Researcher: The target is a bacterial L-rhamnose mutarotase: MERVVFVQFIKEGCQGAYEKAHSPENLWPSIISECQAAGMHNYTGYIGGKDGRMVVGYFEVESLQKMMDYLAKSDVNTEWSKIINPLMETGGDVSNGSMEFMRPIWRIE

The starting nanobody, numbered sequentially along its chain, is: QVQLQESGGGLVQAGGSLRLSCTTSGFDSDDYALSWFRQAPGEEREFVGAIIASTDITDYADSVKGRFTISRDNAKNTFYLQMNSLKTEDTAVYYCAARKIFWFPLRNPRFYAYWGQGTQVTVSS

The two are predicted to dock like this:
């Protein structure tokens, strides 16, 4: 089992659109099902930062490679990504990319 | 079957320029993020830059911003890395990579399903 944490930023001015897209009434049931079919569990998003533009994502998966192989063939993932990607800064929270995925350093069970 | 193949690597003097090419087949590139990574001996693969094919939005690592440019030629199913003002620390094997468009960060190599075999770039002082 792999536990994955990633960070990315919402474009300035797009915070409301991002949150609205992920609201219970707007989040596509099909993308929920597709993430589950890809093997993702406990996929949770957090918003923070000074301007509410920092997104921290967490999920669990048995195999990140199998998840990526599945999503690479998913039309649902492609169509959903076309909605979300224009709202996001490319490359995540740091310009050189080294902080996009958080390295685990401790865990209390 | 998706395939990527790099070309254009070689030996170049510091301060010089080089253009890498990545030929793609087996997918509609408009549904993909197309990226360059590099790896020096004993190091992890490092993000260099990416282009989202459908929007032409680009992203570059700070270490190469202003010196490297990604572009596409849709008619040839090819995307390029133009490298200018090369430094000895740019010496690495350069890989092109592709993934389906996701909301996940573009800079993490773990999110890329398809990779080329790599081309060596060596920058001499």

Modeller: Every structure and effect described here is computed rather than measured.

Researcher: In the binder, CDR1's Asp31 touches target Thr78 and forms a salt bridge with Lys82, while CDR2's Ile52 grazes target Thr90. Is a D31S, I52H variant predicted to outperform our template, the starting design?

Modeller: No, it underperforms, so the template stays. No reliable binding pose emerges, but serine cannot preserve the charge pairing, which may matter.

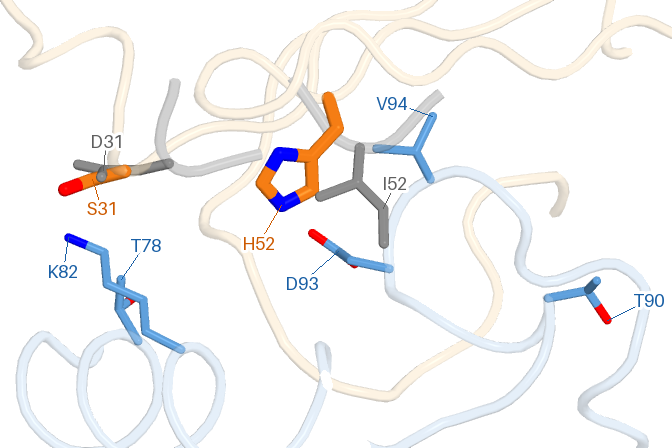
D31S and I52H near target Thr78, Lys82 and Thr90, with old side chains gray, new ones orange and target residues blue. These views use one predicted model apiece and draw its polar contacts as dashes; the text counts only contacts that most of the models share.

Researcher: In CDR3, Trp103 contacts target Ile31, Cys35, Trp80 and Ile84 and hydrogen-bonds to Tyr43. Binder Arg110 pairs with target Glu2. Suppose W103F and R110E were present. Would predicted binding be poorer?

Modeller: Yes, poorer, with the new contacts uncertain. Shrinking the ring, removing its hydrogen-bond donor or reversing the arginine's charge could each contribute.

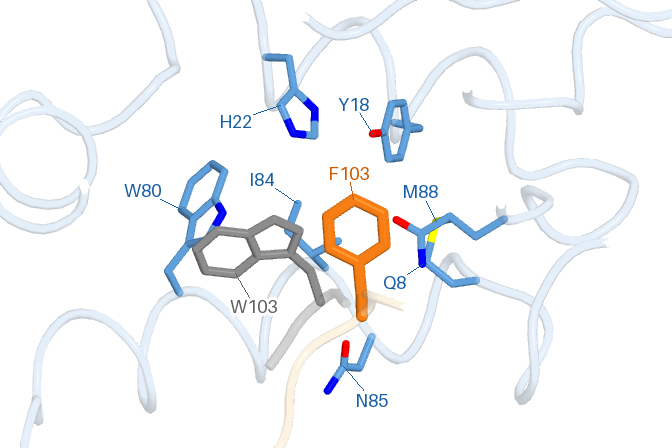
W103F overlaid on the template's pose, near target Gln8, Trp80 and Ile84.

Researcher: Binder Ile101 rests against target Ser81, and binder Pro105 against target Phe6 and Glu100. Would I101L with P105S make the binder better?

Modeller: Probably not; it looks worse. The loop's preferred shape may alter, but there is no dependable pose to explain the loss.

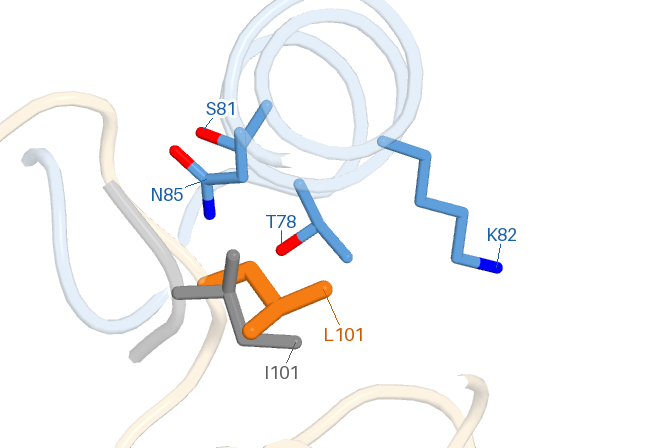
I101L beside target Thr78, Ser81 and Lys82.

Researcher: Binder Lys100 touches target Ala72 and Thr78, and binder Phe102 meets target Met68, Leu71 and Asn77. Does K100W with F102N outperform the template in the predictions?

Modeller: No, it underperforms, and its placement is unclear. Small, polar asparagine plausibly suits that largely hydrophobic patch poorly, though tryptophan's bulk could also interfere.

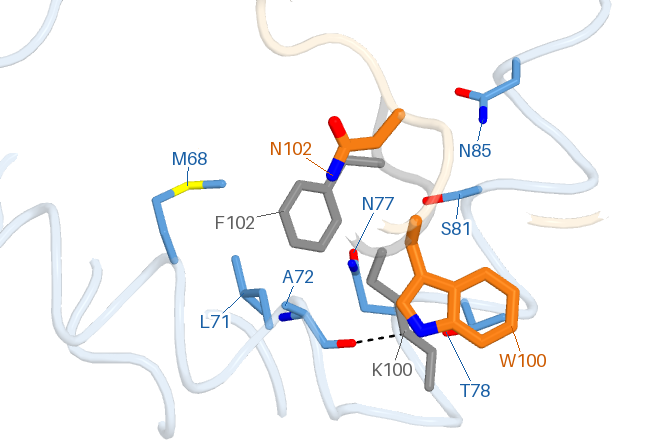
K100W and F102N near target Met68, Leu71, Ala72 and Thr78.

Researcher: Binder Phe104 lies against target Phe6, Phe59 and Met67, while binder Arg107 hydrogen-bonds to target Gly91 and Glu100. With F104I and R107T, would modelled binding weaken?

Modeller: Yes, it weakens. The contacts are unresolved, but threonine may be too short to replace arginine's bond to the target's Gly91 backbone.

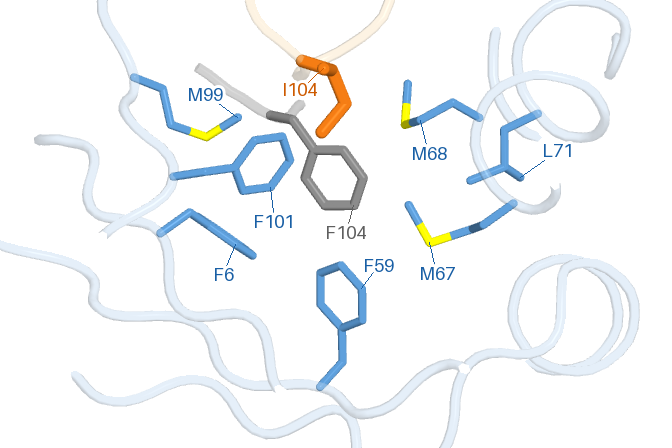
F104I among target Phe6, Phe59 and Met67.

Researcher: F102Y alters the ring beside target Met68 and Leu71, and Y114T replaces a CDR3 residue skimming target Ala72. Would they improve the binder?

Modeller: Probably not; it looks worse and has no convincing pose. An added hydroxyl may be unwelcome among hydrophobic neighbours, although neither change is isolated.

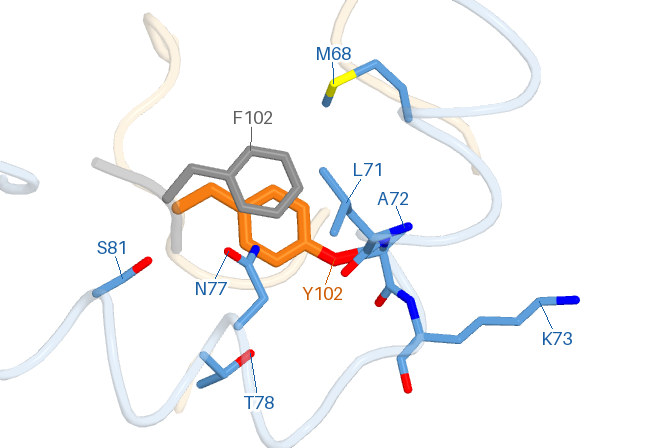
F102Y near target Met68, Leu71 and Asn77.

Researcher: Binder Arg107 and Asn108 both hydrogen-bond through their backbones to target Glu100. Is R107E with N108T expected to bind better than the template?

Modeller: No, it is expected to bind worse. The geometry is uncertain, but the new glutamate could repel the target's.

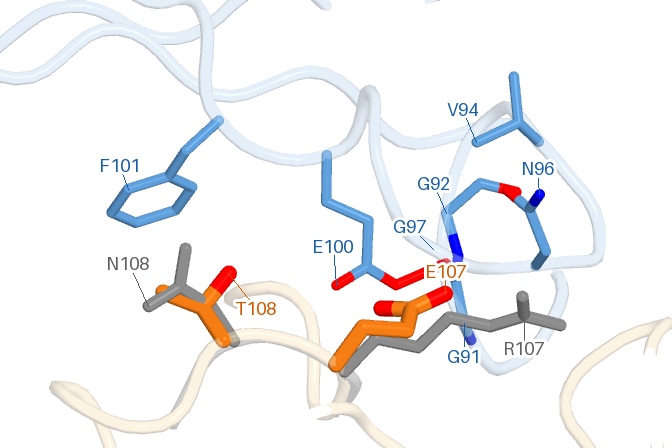
R107E and N108T overlaid on the template's pose, near target Gly91, Glu100 and Phe101.

Researcher: Suppose F104Y adds a hydroxyl beside target Phe6 and Met67, and R107K replaces the arginine bonded to target Gly91. Would the predicted binder be poorer?

Modeller: Yes, despite both changes being conservative. Without a trustworthy pose, a buried hydroxyl and lysine's different hydrogen bonding remain only possible causes.

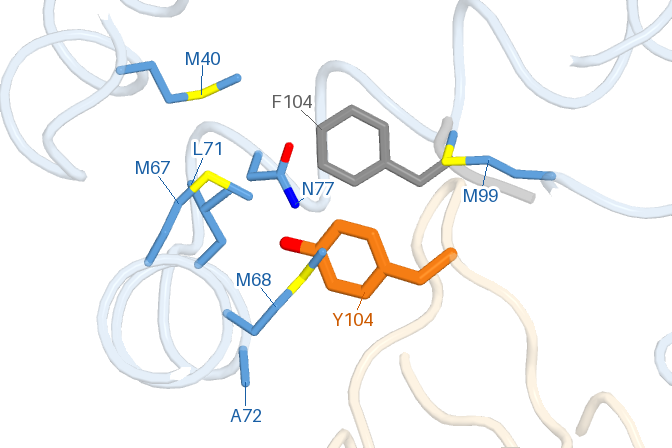
F104Y near target Met40, Met67 and Leu71.

Researcher: R107S removes that same arginine, and R110V removes the one touching target Glu2 and Leu64. Would this pair help?

Modeller: Probably not; it looks worse, and the starting design remains the template. The variant cannot be placed reliably, but losing positive charges near target glutamates may hurt.

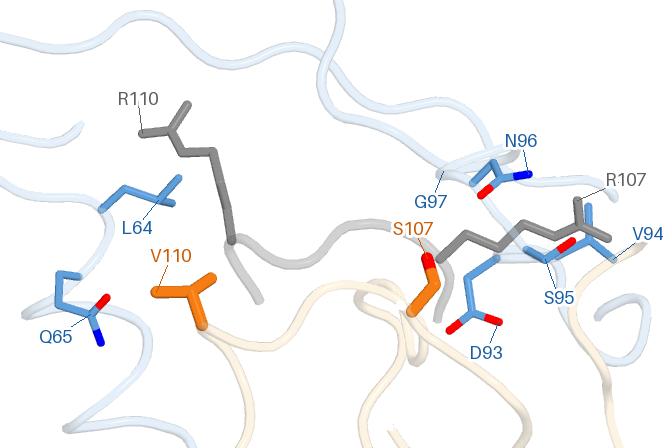
R107S and R110V near target Leu64, Gln65 and Ser95.

Researcher: Binder Phe104 and Pro105 share contact with target Phe6. Does an F104L, P105L variant outperform the template in predicted binding?

Modeller: Yes, by a large margin, and it becomes the template. The pose shifts: binder Leu104 meets target Phe6, Gln8 and Phe101, while binder Leu105 only brushes target Thr90. Binder Ile52 and Arg99 gain contact with target Asn85 and Ala72, respectively, although some other CDR3 contacts disappear. Replacing proline may let the loop settle differently, but the credit belongs to the pair.

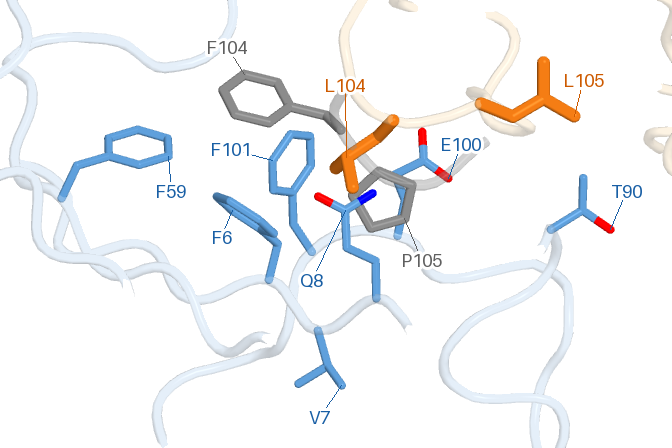
F104L and P105L near target Phe6, Gln8, Thr90 and Phe101.

Researcher: In this template, CDR2's Ile57 touches target Thr90, and binder Arg110 hydrogen-bonds to target Gln65. Would I57Y with R110H weaken predicted binding?

Modeller: Yes, greatly. The tyrosine reaches target Asn85, Pro86 and the Met88 backbone, but histidine hardly reaches Gln65. Binder Lys100 also loses its salt bridge to target Asp75, and binder Trp103 its contact with target Ile84. These losses apparently outweigh the gains.

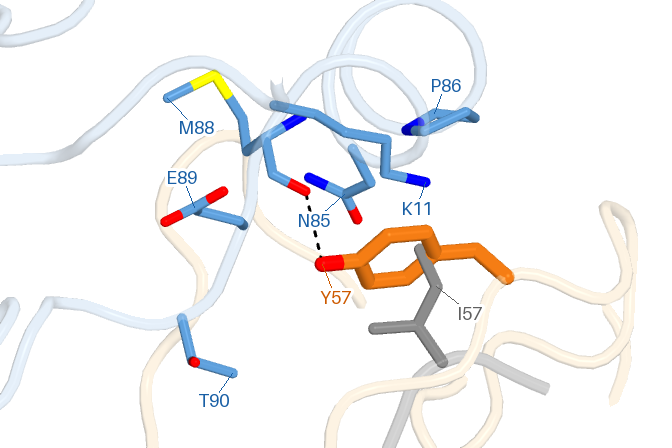
I57Y beside target Asn85, Pro86, Met88 and Thr90.

Researcher: Binder Leu105 skims target Thr90, whereas binder Phe111 nestles among target Leu64, Gln65, Met68, Glu100 and Phe101. Would L105Q with F111K be an improvement?

Modeller: Probably not; it looks far worse, with no credible pose. Putting a charge in place of a well-packed ring seems the likelier cause.

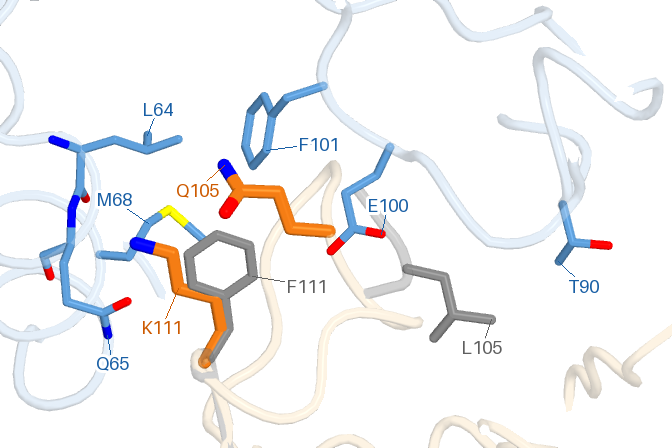
F111K and L105Q overlaid on the template's pose, near target Leu64, Met68, Thr90 and Phe101.

Researcher: Binder Lys100 pairs with target Asp75, and binder Phe102 sits against target Met68, Leu71 and Phe101. Is K100L with F102L predicted to beat the template?

Modeller: No, it falls far short, and its contacts are unresolved. Leucines supply neither the charge nor the broad aromatic face, and either loss could matter.

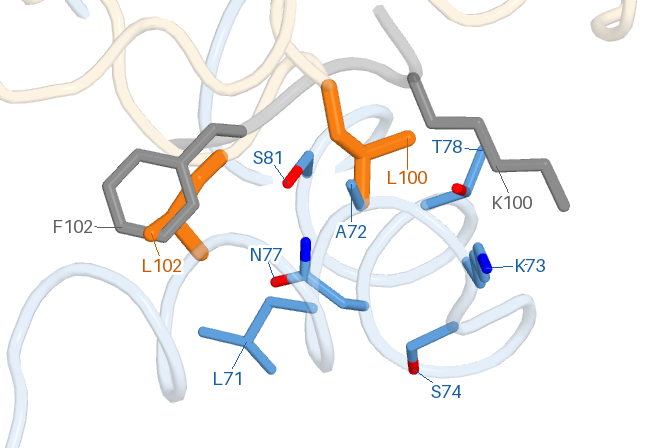
F102L and K100L near target Leu71, Ala72 and Asn77.

Researcher: Binder Trp103 now contacts target Phe6, Met40, Leu71 and Ile84 and hydrogen-bonds to Tyr43. Binder Leu104 touches target Phe6, Gln8 and Phe101. Suppose W103F and L104F were present. Would modelled binding suffer?

Modeller: Yes, it is poorer. Binder Phe104 keeps leucine's partners, but Phe103 loses target Met40, Tyr43 and Leu71, suggesting that the smaller ring underfills the pocket.

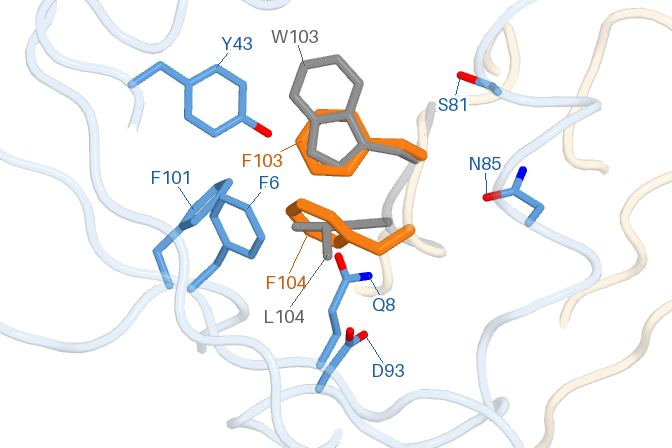
W103F and L104F near target Phe6, Gln8, Tyr43 and Phe101.

Researcher: Binder Ile52 touches target Asn85, and CDR3's Arg99 contacts target Ala72 and the Met68 backbone. Would I52Q with R99M make the binder better?

Modeller: Probably not; it looks unchanged, so the template stays. In a shifted pose, glutamine hydrogen-bonds to target Asn85, while methionine finds no consistent partner. Gains and losses may cancel.

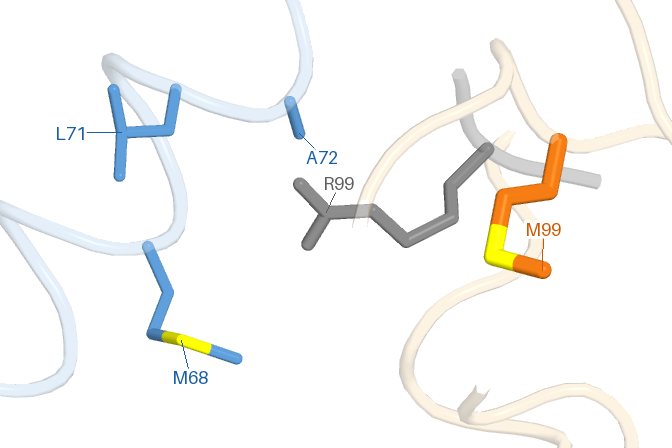
R99M near target Met68, Leu71 and Ala72.

Researcher: CDR1's Asp30 grazes target Lys82, and binder Arg110 bonds to target Gln65. Does D30Q with R110Q outperform the template in the predictions?

Modeller: No, they perform alike, and neither change is kept. Binder Gln30 stays peripheral, and Gln110 retains a hydrogen bond to target Gln65, suggesting that this contact needs no positive charge.

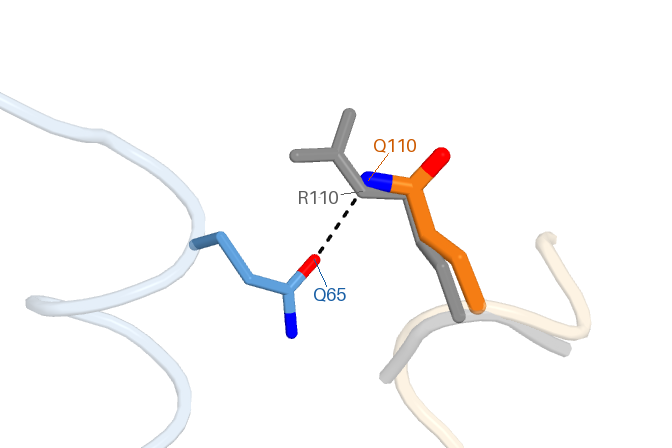
R110Q beside target Gln65.

Researcher: Binder Phe102 and Leu106 both lean on target Met68, with the leucine also touching target Glu100. Would F102T with L106K give poorer predicted binding?

Modeller: Yes, far poorer. The pose moves, threonine hydrogen-bonds to target Asn77, and lysine just brushes target Asn85. New polar contacts seem unable to replace the original hydrophobic packing.

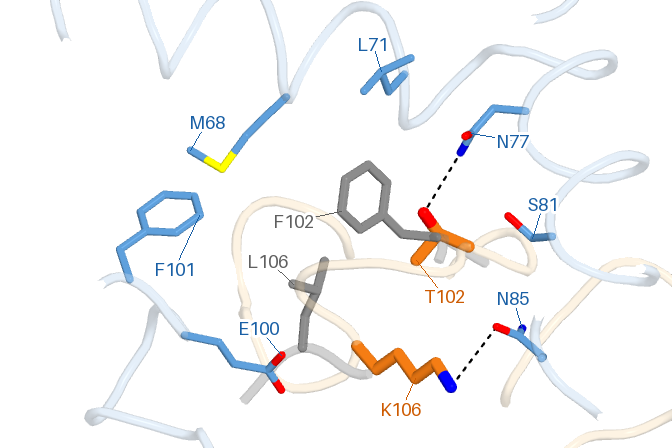
F102T and L106K near target Met68, Asn77, Asn85 and Glu100.

Researcher: Binder Lys100 contacts target Ala72 and Asp75, while binder Ile101 lies along target Thr78, Ser81 and Lys82. Would K100R with I101L improve the binder?

Modeller: Probably, yes, and this becomes the template. Arginine keeps the packing and salt bridge and adds a hydrogen bond to target Thr78. Leucine retains a backbone bond to target Asn77 and contact with Lys82. Arginine's branched, charged tip may help by engaging both polar partners, though its effect is not isolated.

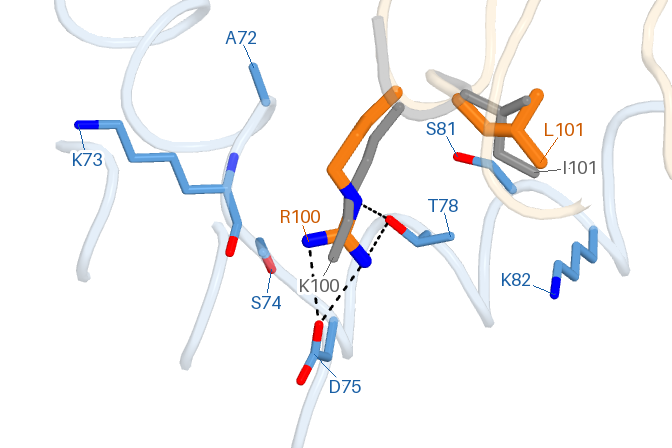
I101L and K100R near target Ala72, Asp75, Thr78 and Lys82.

Researcher: Binder Leu104 touches target Phe6, Gln8 and Phe101, and binder Leu106 touches target Met68 and Glu100. Is L104F with L106P predicted to outperform this template?

Modeller: No, they perform alike, so the template stays. Phenylalanine keeps the same partners and adds target Glu100, perhaps offsetting proline's lighter contact and binder Arg99's lost bond to target Met68.

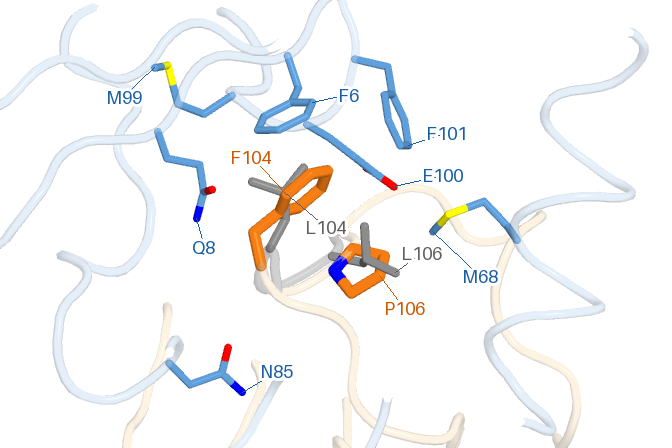
L104F and L106P near target Phe6, Met68, Glu100 and Phe101.

Researcher: Which design is best overall?

Modeller: The one carrying K100R, I101L, F104L and P105L, predicted to bind far better than the start and with a confidently modelled interface: QVQLQESGGGLVQAGGSLRLSCTTSGFDSDDYALSWFRQAPGEEREFVGAIIASTDITDYADSVKGRFTISRDNAKNTFYLQMNSLKTEDTAVYYCAARRLFWLLLRNPRFYAYWGQGTQVTVSS

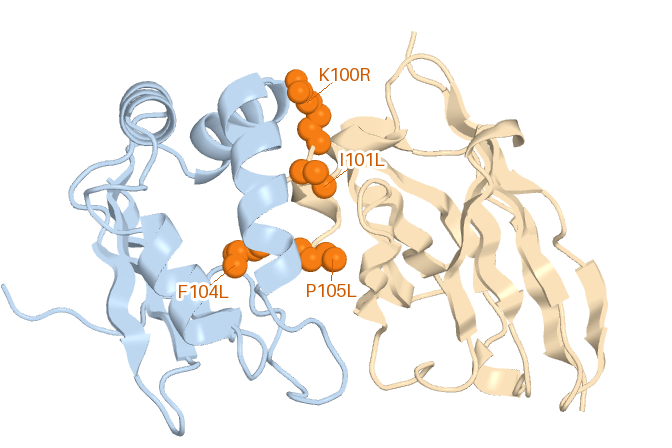
The final complex, with the target pale blue, the binder pale orange and side chains that differ from the start as orange spheres.

Researcher: What does this target want from a binder?

Modeller: The predictions favor a hydrophobic CDR3 core with polar edges. At binder position 103, they favor tryptophan, filling the pocket around target Phe6, Met40, Tyr43 and Ile84. At binder positions 102 and 111, they favor phenylalanines against target Met68 and Phe101. Binder position 104 accommodates leucine or phenylalanine once 105 is leucine, which may shape the loop more than it touches the target.

At the edges, they favor binder Arg100, alongside Leu101, reaching target Asp75 and Thr78. Arginine or glutamine at binder position 110 can bond to target Gln65, while the backbones of binder Arg107 and Asn108 hold target Glu100.

They disfavor shrinking the binder's rings at 102, 103 and 111 or adding polarity at 102 and 111, and every variant replacing binder Arg107 fares worse. Because all the changes come in pairs, these preferences for single positions remain inferences.